# Designing an antibody Fv against a CHCH domain-containing protein

The target is a CHCH domain-containing protein from Heterotrichida, or possibly one domain of it.

Target sequence: MSWNFFDSWKSKRSSEKPIKCNEKEMADQESKCKKIYSVWQECVDNCGFNDPVCREKHLDKYYKCVTIQNRMKTYLLDQDLHK

The site is mostly helical. One stretch carries W40, Q41, V44 and D45, a loop presents F49 and N50, and further helical residues from R55 to K73 mix charges with aromatic and aliphatic surface.

Starting Fv: VH: EVQLQESGPSLVKPSQTLSLTCSVTGDSVTSNHWSWIRKFPGNKLEYMGYINRSGSTQYHPSLKSRISITRDTSKNQYYLQLNSVTTEDTATYYCASLFNGVWGAGTTVTVSS VL: DIVLTQSPATLSVTPGDSVSLSCRASQSVRGFLHWYQQKSHESPRLLIKYASISVSGIPSRFSGSGSGTDFTLSINSVETEDFGMYFCQQIYLMPLTFGGGTKLEIK

Folding the sequences together gives this model.
């Protein structure tokens, strides 16, 4: 399937490219990120902030989640701007 | 909405203990990681330490021998104690949730005889 | 400790100019870097979280980029209200650390 919208972003880092979505998909992503954040907090509570598993697994997962959330937000804001 | 407010003395004598209170509203003190930060004259910011959701603490190594962060869940407050202060501890002190980027208004503490 | 080096220390500009502020980490912080603005007698205000994520209520002229060790805060068309101090902060490894700041001032 062609990603014509994303073809215009081909030279950008994946964290910068907008992700096509609707408001429900954005809300679902936000909920997912909140859950991942809670798992990270529990890991840090039990093992310490600098624990390698808490950082490399859980904090990294949270960062990837919020990066996707931000790319979705960018898409929705761009859609509002060009209505 | 989370709001943080510092309170405590504005003047402390050298060799004494600096004690500050952070009042938390809009969140439970047991639901987040809470930090103390200070800003020195000349705009240098220093992270001092934090208290996590279970009440465990982590401190900046340079302060570890004289810092204590505690909390009172019934008052929804957390506290800073800094022992054996010198004039080099003169700063504006902030409580904050650094992961969320929410800061209190700050309180200026001068250490002077 | 992870040292964050901000440059330049002072940046003098005319309103309407576009500027870039640099923050360099002594080791990788991945994307775990925040940008703050602090005006005189105010608490720091979060501008950009996690290197590039916009914060609700912050003007769109502020943007962040970078990962690993090299990070940039960009202000497109500086306004008079933008003058003040800018700090980067890493939230990757304890102890958490801040950059020394960049003062943005009117030319």
């Amino acid at each position: 399937m062609s990603w014509n919208f994303f073809d215009s972003w081909k030279s950008k880092r994946s964290s910068e490219k907008p992700i096509k979505c609707n408001e429900k998909e954005m809300a679902d992503q936000e909920s997912k990120c909140k859950k991942i954040y809670s798992v990270w907090q529990e890991c840090v509570d039990n093992c310490g902030f600098n624990d390698p598993v808490c950082r490399e697994k859980h904090l990294d997962k949270y960062y990837k989640c919020v990066t996707i959330q931000n790319r979705m937000k960018t898409y929705l804001l761009d859609q509002d701007l060009h209505k | 909405e989370v709001q943080l407010q510092e309170s405590g003395p504005s003047l402390v004598k050298p060799s004494q203990t600096l004690s500050l209170t952070c009042s938390v509203t809009g969140d439970s003190v047991t639901s987040n990681h809470w930090s103390w930060i200070r800003k020195f004259p000349g705009n240098k910011l220093e992270y001092m330490g934090y208290i996590n959701r279970s009440g465990s603490t982590q401190y900046h190594p340079s302060l570890k021998s004289r810092i204590s962060i505690t909390r009172d869940t019934s008052k929804n407050q957390y506290y800073l104690q800094l022992n054996s202060v010198t004039t080099e501890d003169t700063a504006t002190y902030y409580c904050a949730s650094l992961f969320n980027g929410v800061w209190g208004a700050g309180t200026t503490v001068t250490v002077s005889s | 400790d992870i040292v964050l080096t901000q440059s330049p220390a002072t940046l003098s500009v005319t309103p309407g100019d576009s500027v870039s502020l640099s923050c360099r980490a002594s080791q990788s912080v991945r994307g775990f870097l925040h940008w703050y603005q602090q005006k005189s007698h105010e608490s720091p205000r979060l501008l950009i979280k996690y290197a590039s994520i916009s914060v609700s209520g912050i003007p769109s002229r502020f943007s962040g980029s970078g990962s690993g060790t090299d990070f940039t805060l960009s202000i497109n068309s500086v306004e008079t209200e933008d003058f003040g101090m800018y700090f980067c902060q890493q939230i990757y490894l304890m102890p958490l650390t801040f950059g020394g700041g960049t003062k943005l001032e009117i030319k």

Binder residues take the prefix H: for the heavy chain or L: for the light chain, and target residues take none. Numbering is sequential along each chain and follows no antibody scheme. Every structure and outcome here is a computer prediction, with nothing measured. Each round makes one mutation in the template, the best design so far.

1. Does L:Y92P improve, impair or maintain predicted binding? It likely impairs it, so the template stays. The tyrosine in CDR-L3 rests against R55, and so does proline, so the contacts do not explain the loss. Proline may cover less surface or constrain the loop unfavorably.

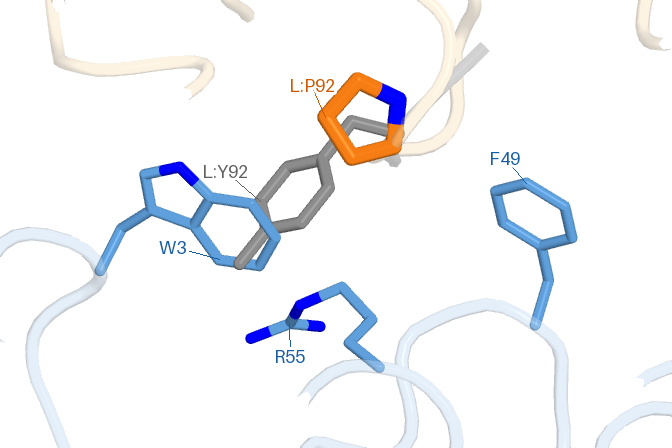
L:Y92P beside W3, F49 and R55, with the old side chain gray, the new one orange and target residues blue. These views use one predicted model apiece and draw its polar contacts as dashes; the text follows the consensus of the predictions, so the two can differ.

2. Is L:L93V predicted to strengthen or weaken binding? Neither; predicted binding stays about the same, and leucine is kept. This CDR-L3 leucine lies against N50, while the shorter valine only grazes F49, N50 and R55. Close packing on N50 from this position seems to add little.

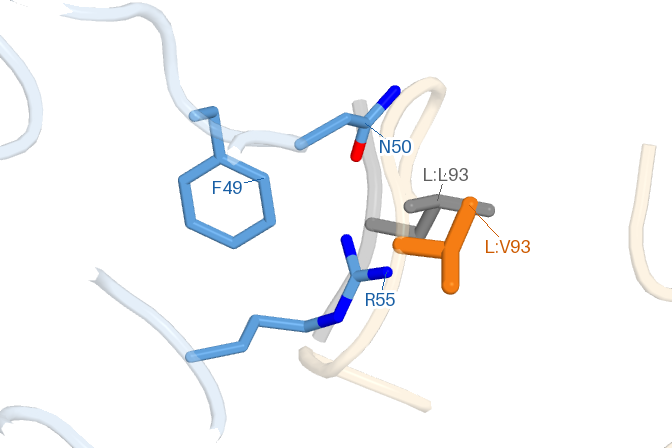
L:L93V with the target's F49, N50 and R55.

3. Relative to the template, is the L:G31S variant a tighter or a looser binder? Tighter, as modelled, and it becomes the template. Glycine in CDR-L1 hardly reaches Y63, whereas serine lies against it and forms a hydrogen bond. A small hydroxyl side chain plausibly suits a tyrosine, which offers both a ring and a polar group. Elsewhere, H:N52 gains a hydrogen bond to D45, and salt bridges form from H:R53 to E42 and from L:R30 to E56, which may also help.

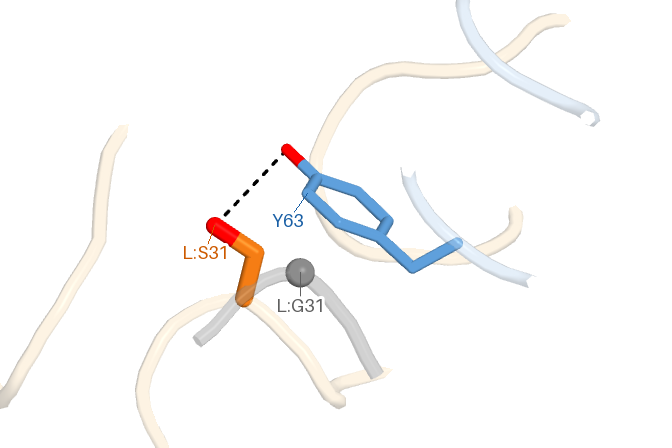
L:G31S with the target's Y63.

4. Is L:I53A expected to improve, impair or maintain binding? It is expected to impair it greatly, and is dropped. Isoleucine in CDR-L2 covers V66, T67 and N70 on the helix. Alanine only brushes V66 and N70, and H:N52 also loses its packing against D45. A lone methyl group is probably too small to cover this patch.

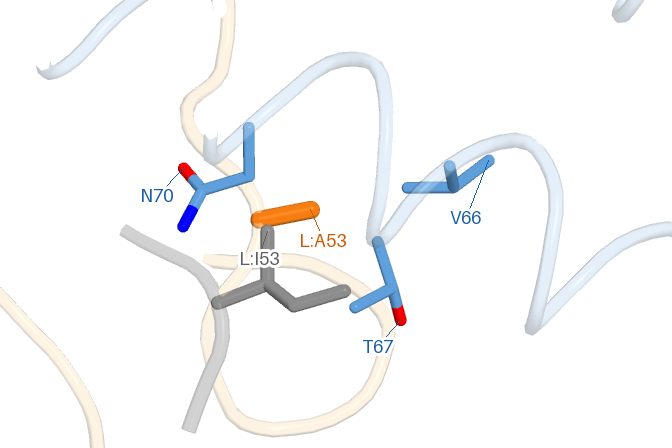
L:I53A with the target's V66, T67 and N70.

5. Does L:R30Y strengthen or weaken binding in the model? It is predicted to weaken it, so arginine stays. In CDR-L1, arginine forms salt bridges with E56 and D60, while tyrosine finds no lasting contact. The hydrogen bond from H:N52 to D45 and the contact of L:I53 with T67 also go. The acidic pair appears to favor a positive partner.

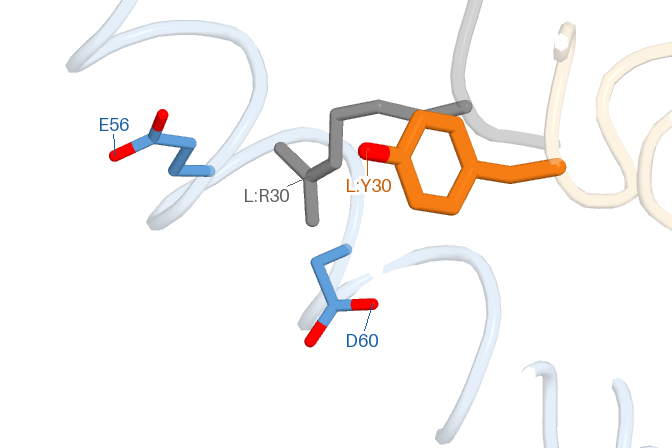
L:R30Y with the target's E56 and D60.

6. Does the H:H33R variant bind more tightly or more loosely than the template? Neither; computed affinity is about equal, and histidine remains. This CDR-H1 histidine sits against W40, Q41 and V44 and hydrogen-bonds to D45. Arginine merely skims Y37, W40, Q41 and V44. The contacts do not explain why giving up so much costs so little.

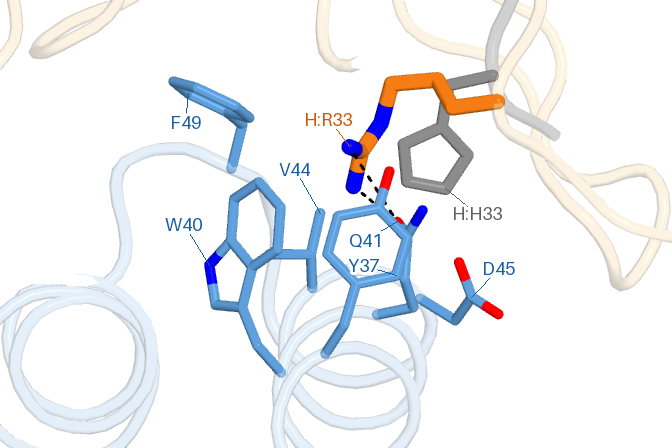
H:H33R with the target's Y37, W40, Q41, V44, D45 and F49.

7. Does L:L93I improve, impair or maintain predicted binding? It likely maintains it, and the template is unchanged. Like valine, isoleucine trades leucine's contact with N50 for a light touch on F49, N50 and R55. The three aliphatic residues appear interchangeable here.

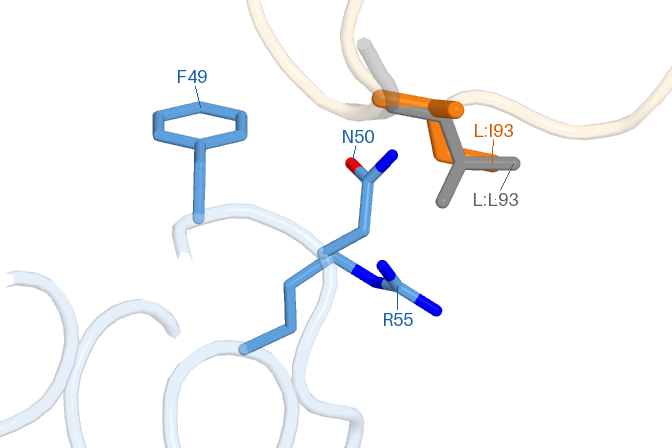
L:L93I with the target's F49, N50 and R55.

8. Is H:S54K predicted to strengthen or weaken binding? It is predicted to strengthen it, and joins the template. Serine in CDR-H2 has no consistent contact, but lysine lies along D45 and hydrogen-bonds to N46. H:R53 gains a backbone hydrogen bond to D45, while H:N52 loses its hydrogen bond there. Lysine's reach probably helps, and its charge may suit the acidic surroundings, although it forms no salt bridge.

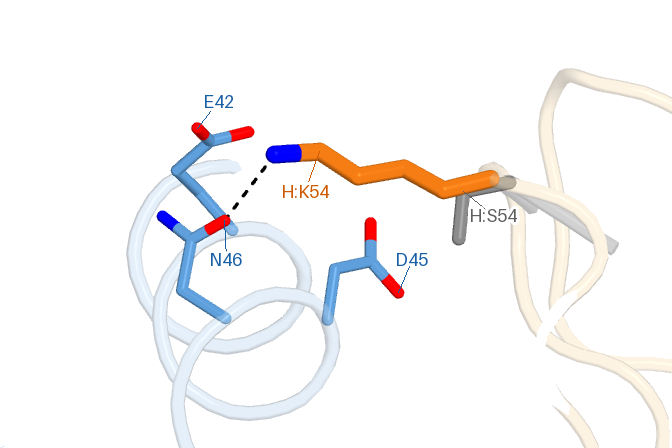
H:S54K with the target's E42, D45 and N46.

9. Compared with the template, is the H:F99D variant tighter or looser? Tighter, by prediction, and it is carried forward. Phenylalanine in CDR-H3 presses on W40 and F49, whereas aspartate meets Y37. H:Y50 and H:Q58 now pack against F49, and H:Q58 also hydrogen-bonds to its backbone, though H:H33 loses W40. Removing the bulky ring may let other residues settle around F49, so an aromatic contact is not always worth keeping.

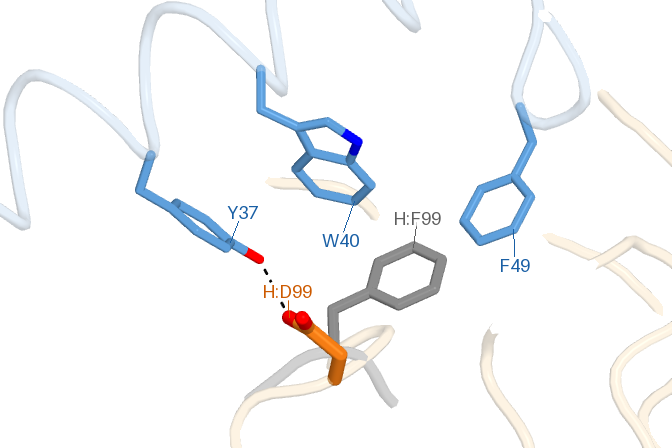
H:F99D with the target's Y37, W40 and F49.

10. Is L:S31I expected to improve, impair or maintain binding? Predicted binding falls sharply, so serine stays. Isoleucine still contacts Y63 but cannot make serine's side-chain hydrogen bond. L:F32 loses Y63, H:Q58 loses its packing against F49, and L:S54 loses a backbone hydrogen bond to N70. Both the missing hydroxyl and the added branched bulk may be responsible.

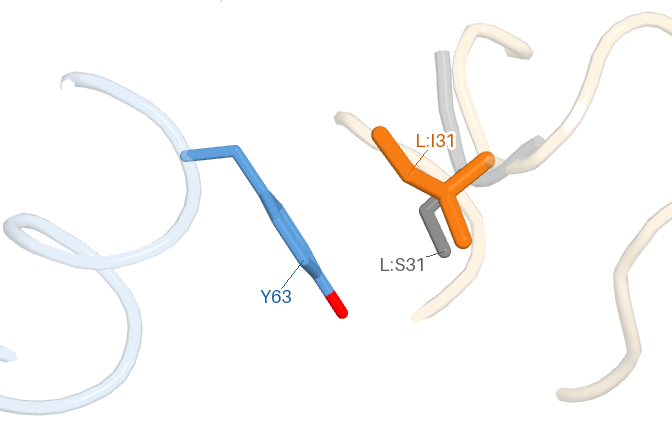
L:S31I with the target's Y63.

11. Does H:D99K strengthen or weaken predicted binding? Neither; it stays about level, and aspartate is retained. Lysine rests against Y37 as aspartate does, though H:H33 loses V44, H:L98 loses F49, and H:R53 loses its backbone hydrogen bond to D45. Since reversing the charge matters so little, the gain in round 9 probably comes from replacing phenylalanine rather than from adding a negative charge.

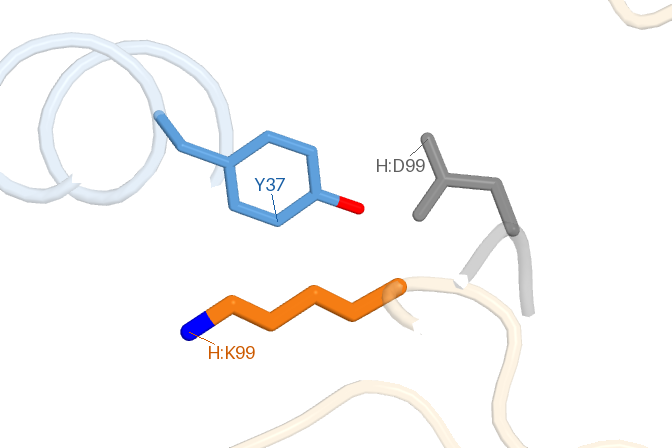
H:D99K with the target's Y37, the old binder laid onto the new pose.

12. Is the H:N52Q variant a tighter or a looser binder than the template? Looser, as computed, and it is set aside. Both CDR-H2 amides lie against D45, and the longer glutamine adds a hydrogen bond to the backbone of V44. H:L98 also picks up W40, but H:R53 stops packing against D45 and H:Q58 against F49. The extra length may disturb neighbors by more than the new bond repays.

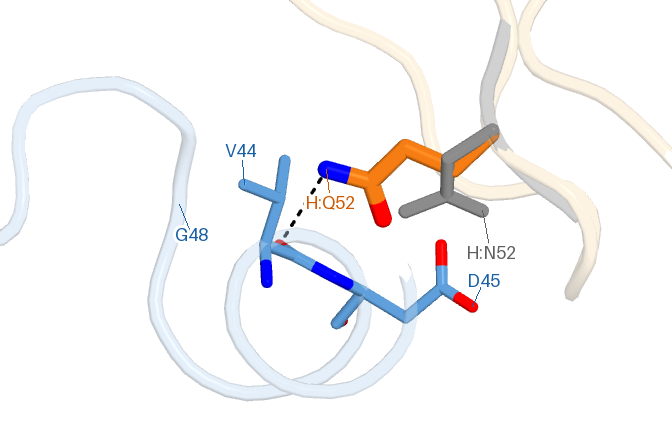
H:N52Q with the target's V44, D45 and G48.

13. Does L:F32I improve, impair or maintain modelled binding? It likely maintains it, and phenylalanine stays. The CDR-L1 ring spans R55, L59 and Y63. Isoleucine keeps only L59, and H:Q58 loses its packing against F49. A hydrophobic contact with L59 may be most of what this position needs to supply.

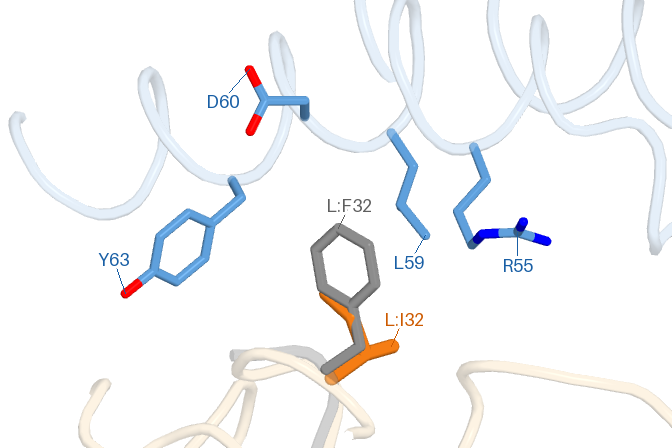
L:F32I with the target's R55, L59, D60 and Y63.

14. Is L:M94L predicted to strengthen or weaken binding? Neither; the prediction hardly moves, and methionine remains. Both CDR-L3 residues lie against F49 and make a backbone hydrogen bond to N50, and leucine also packs against N50. H:D99 gains contact with W40 and H:N100 a hydrogen bond to Y37, while H:Q58 loses both its interactions with F49. The local contacts survive, and the more distant changes may cancel.

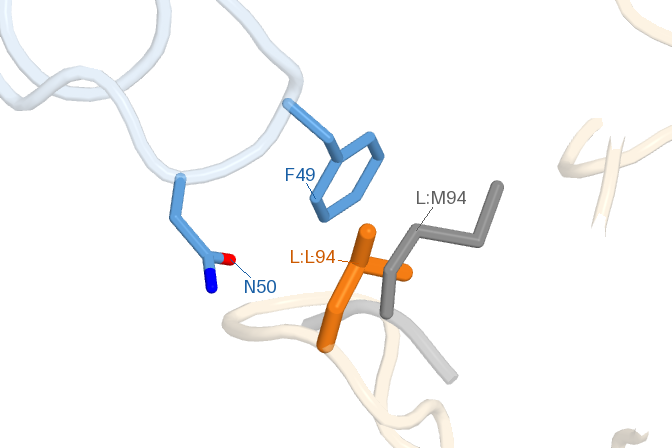
L:M94L with the target's F49 and N50.

15. Relative to the template, is the L:I53T variant tighter or looser? Much looser, by prediction, so isoleucine stays. Isoleucine here touches Y63, V66 and N70, and threonine keeps only the latter two. H:R53 gains a hydrogen bond to Q41 but loses its backbone bond to D45, and H:Q58 and H:L98 stop packing against F49. Threonine is branched like isoleucine but smaller and polar, so this result and alanine's together suggest a need for hydrophobic bulk.

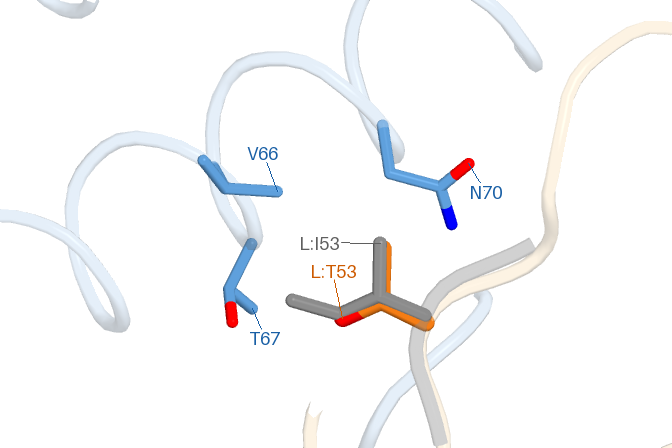
L:I53T with the target's V66, T67 and N70, the old binder laid onto the new pose.

16. Is L:F32L expected to improve, impair or maintain binding? It is expected to maintain it, leaving the template as it is. Leucine keeps phenylalanine's contacts with R55 and L59 and gives up Y63. As with isoleucine, the aromatic ring seems dispensable while L59 stays covered.

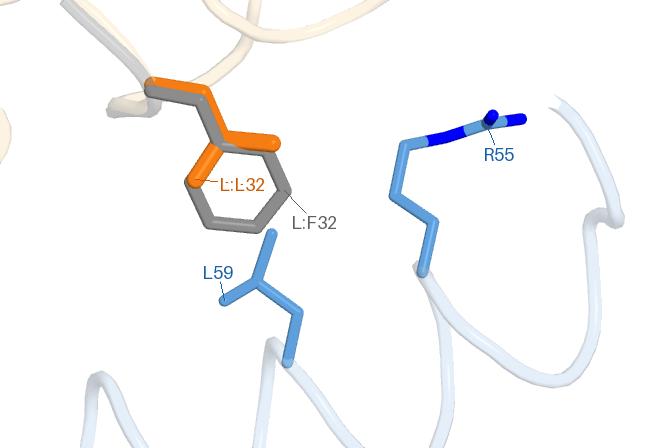
L:F32L with the target's R55 and L59, the old binder laid onto the new pose.

Which design comes out best? The template from round 9, carrying L:G31S, H:S54K and H:F99D. Its predicted binding is far better than that of the starting Fv, and its interface is modelled with confidence.

Final Fv: VH: EVQLQESGPSLVKPSQTLSLTCSVTGDSVTSNHWSWIRKFPGNKLEYMGYINRKGSTQYHPSLKSRISITRDTSKNQYYLQLNSVTTEDTATYYCASLDNGVWGAGTTVTVSS VL: DIVLTQSPATLSVTPGDSVSLSCRASQSVRSFLHWYQQKSHESPRLLIKYASISVSGIPSRFSGSGSGTDFTLSINSVETEDFGMYFCQQIYLMPLTFGGGTKLEIK

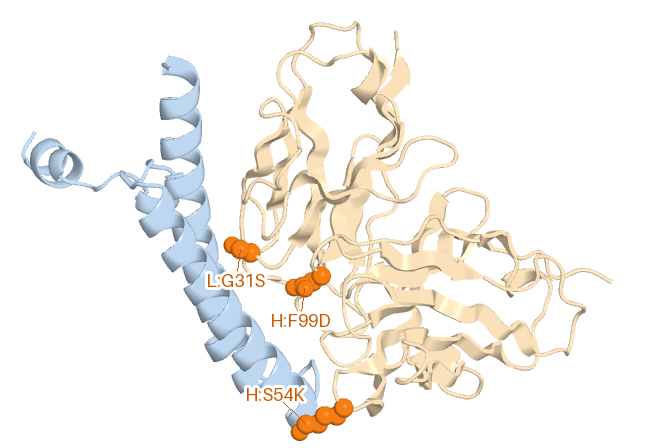
The whole final complex, with the target pale blue, the binder pale orange and the side chains that differ from the start as orange spheres.

What does this target want from a binder? On the light chain, the predictions favor a sizeable hydrophobic residue, L:I53, against V66 and N70, and a small hydrogen-bonding one, L:S31, at Y63. Mutations at these two positions bring the largest predicted losses. They also favor a positive charge, L:R30, facing E56 and D60, and L:Y92 over proline beside R55.

On the heavy chain, they favor the short amide H:N52 and the long, basic H:K54 around D45 and N46, alongside the salt bridges of the untested H:R53. At H:99, a polar residue of either charge is preferable to phenylalanine. In the best design, F49 is instead surrounded by H:Y50, H:Q58, H:L98, L:M94 and L:L96. L:F32, L:L93 and L:M94 accept the aliphatic replacements tried, and H:H33 accepts arginine, all without predicted gain.

The predictions argue against alanine or threonine at L:53, branched hydrophobic bulk at L:31, trading the charge at L:30 for tyrosine, proline at L:92 and a longer amide at H:52.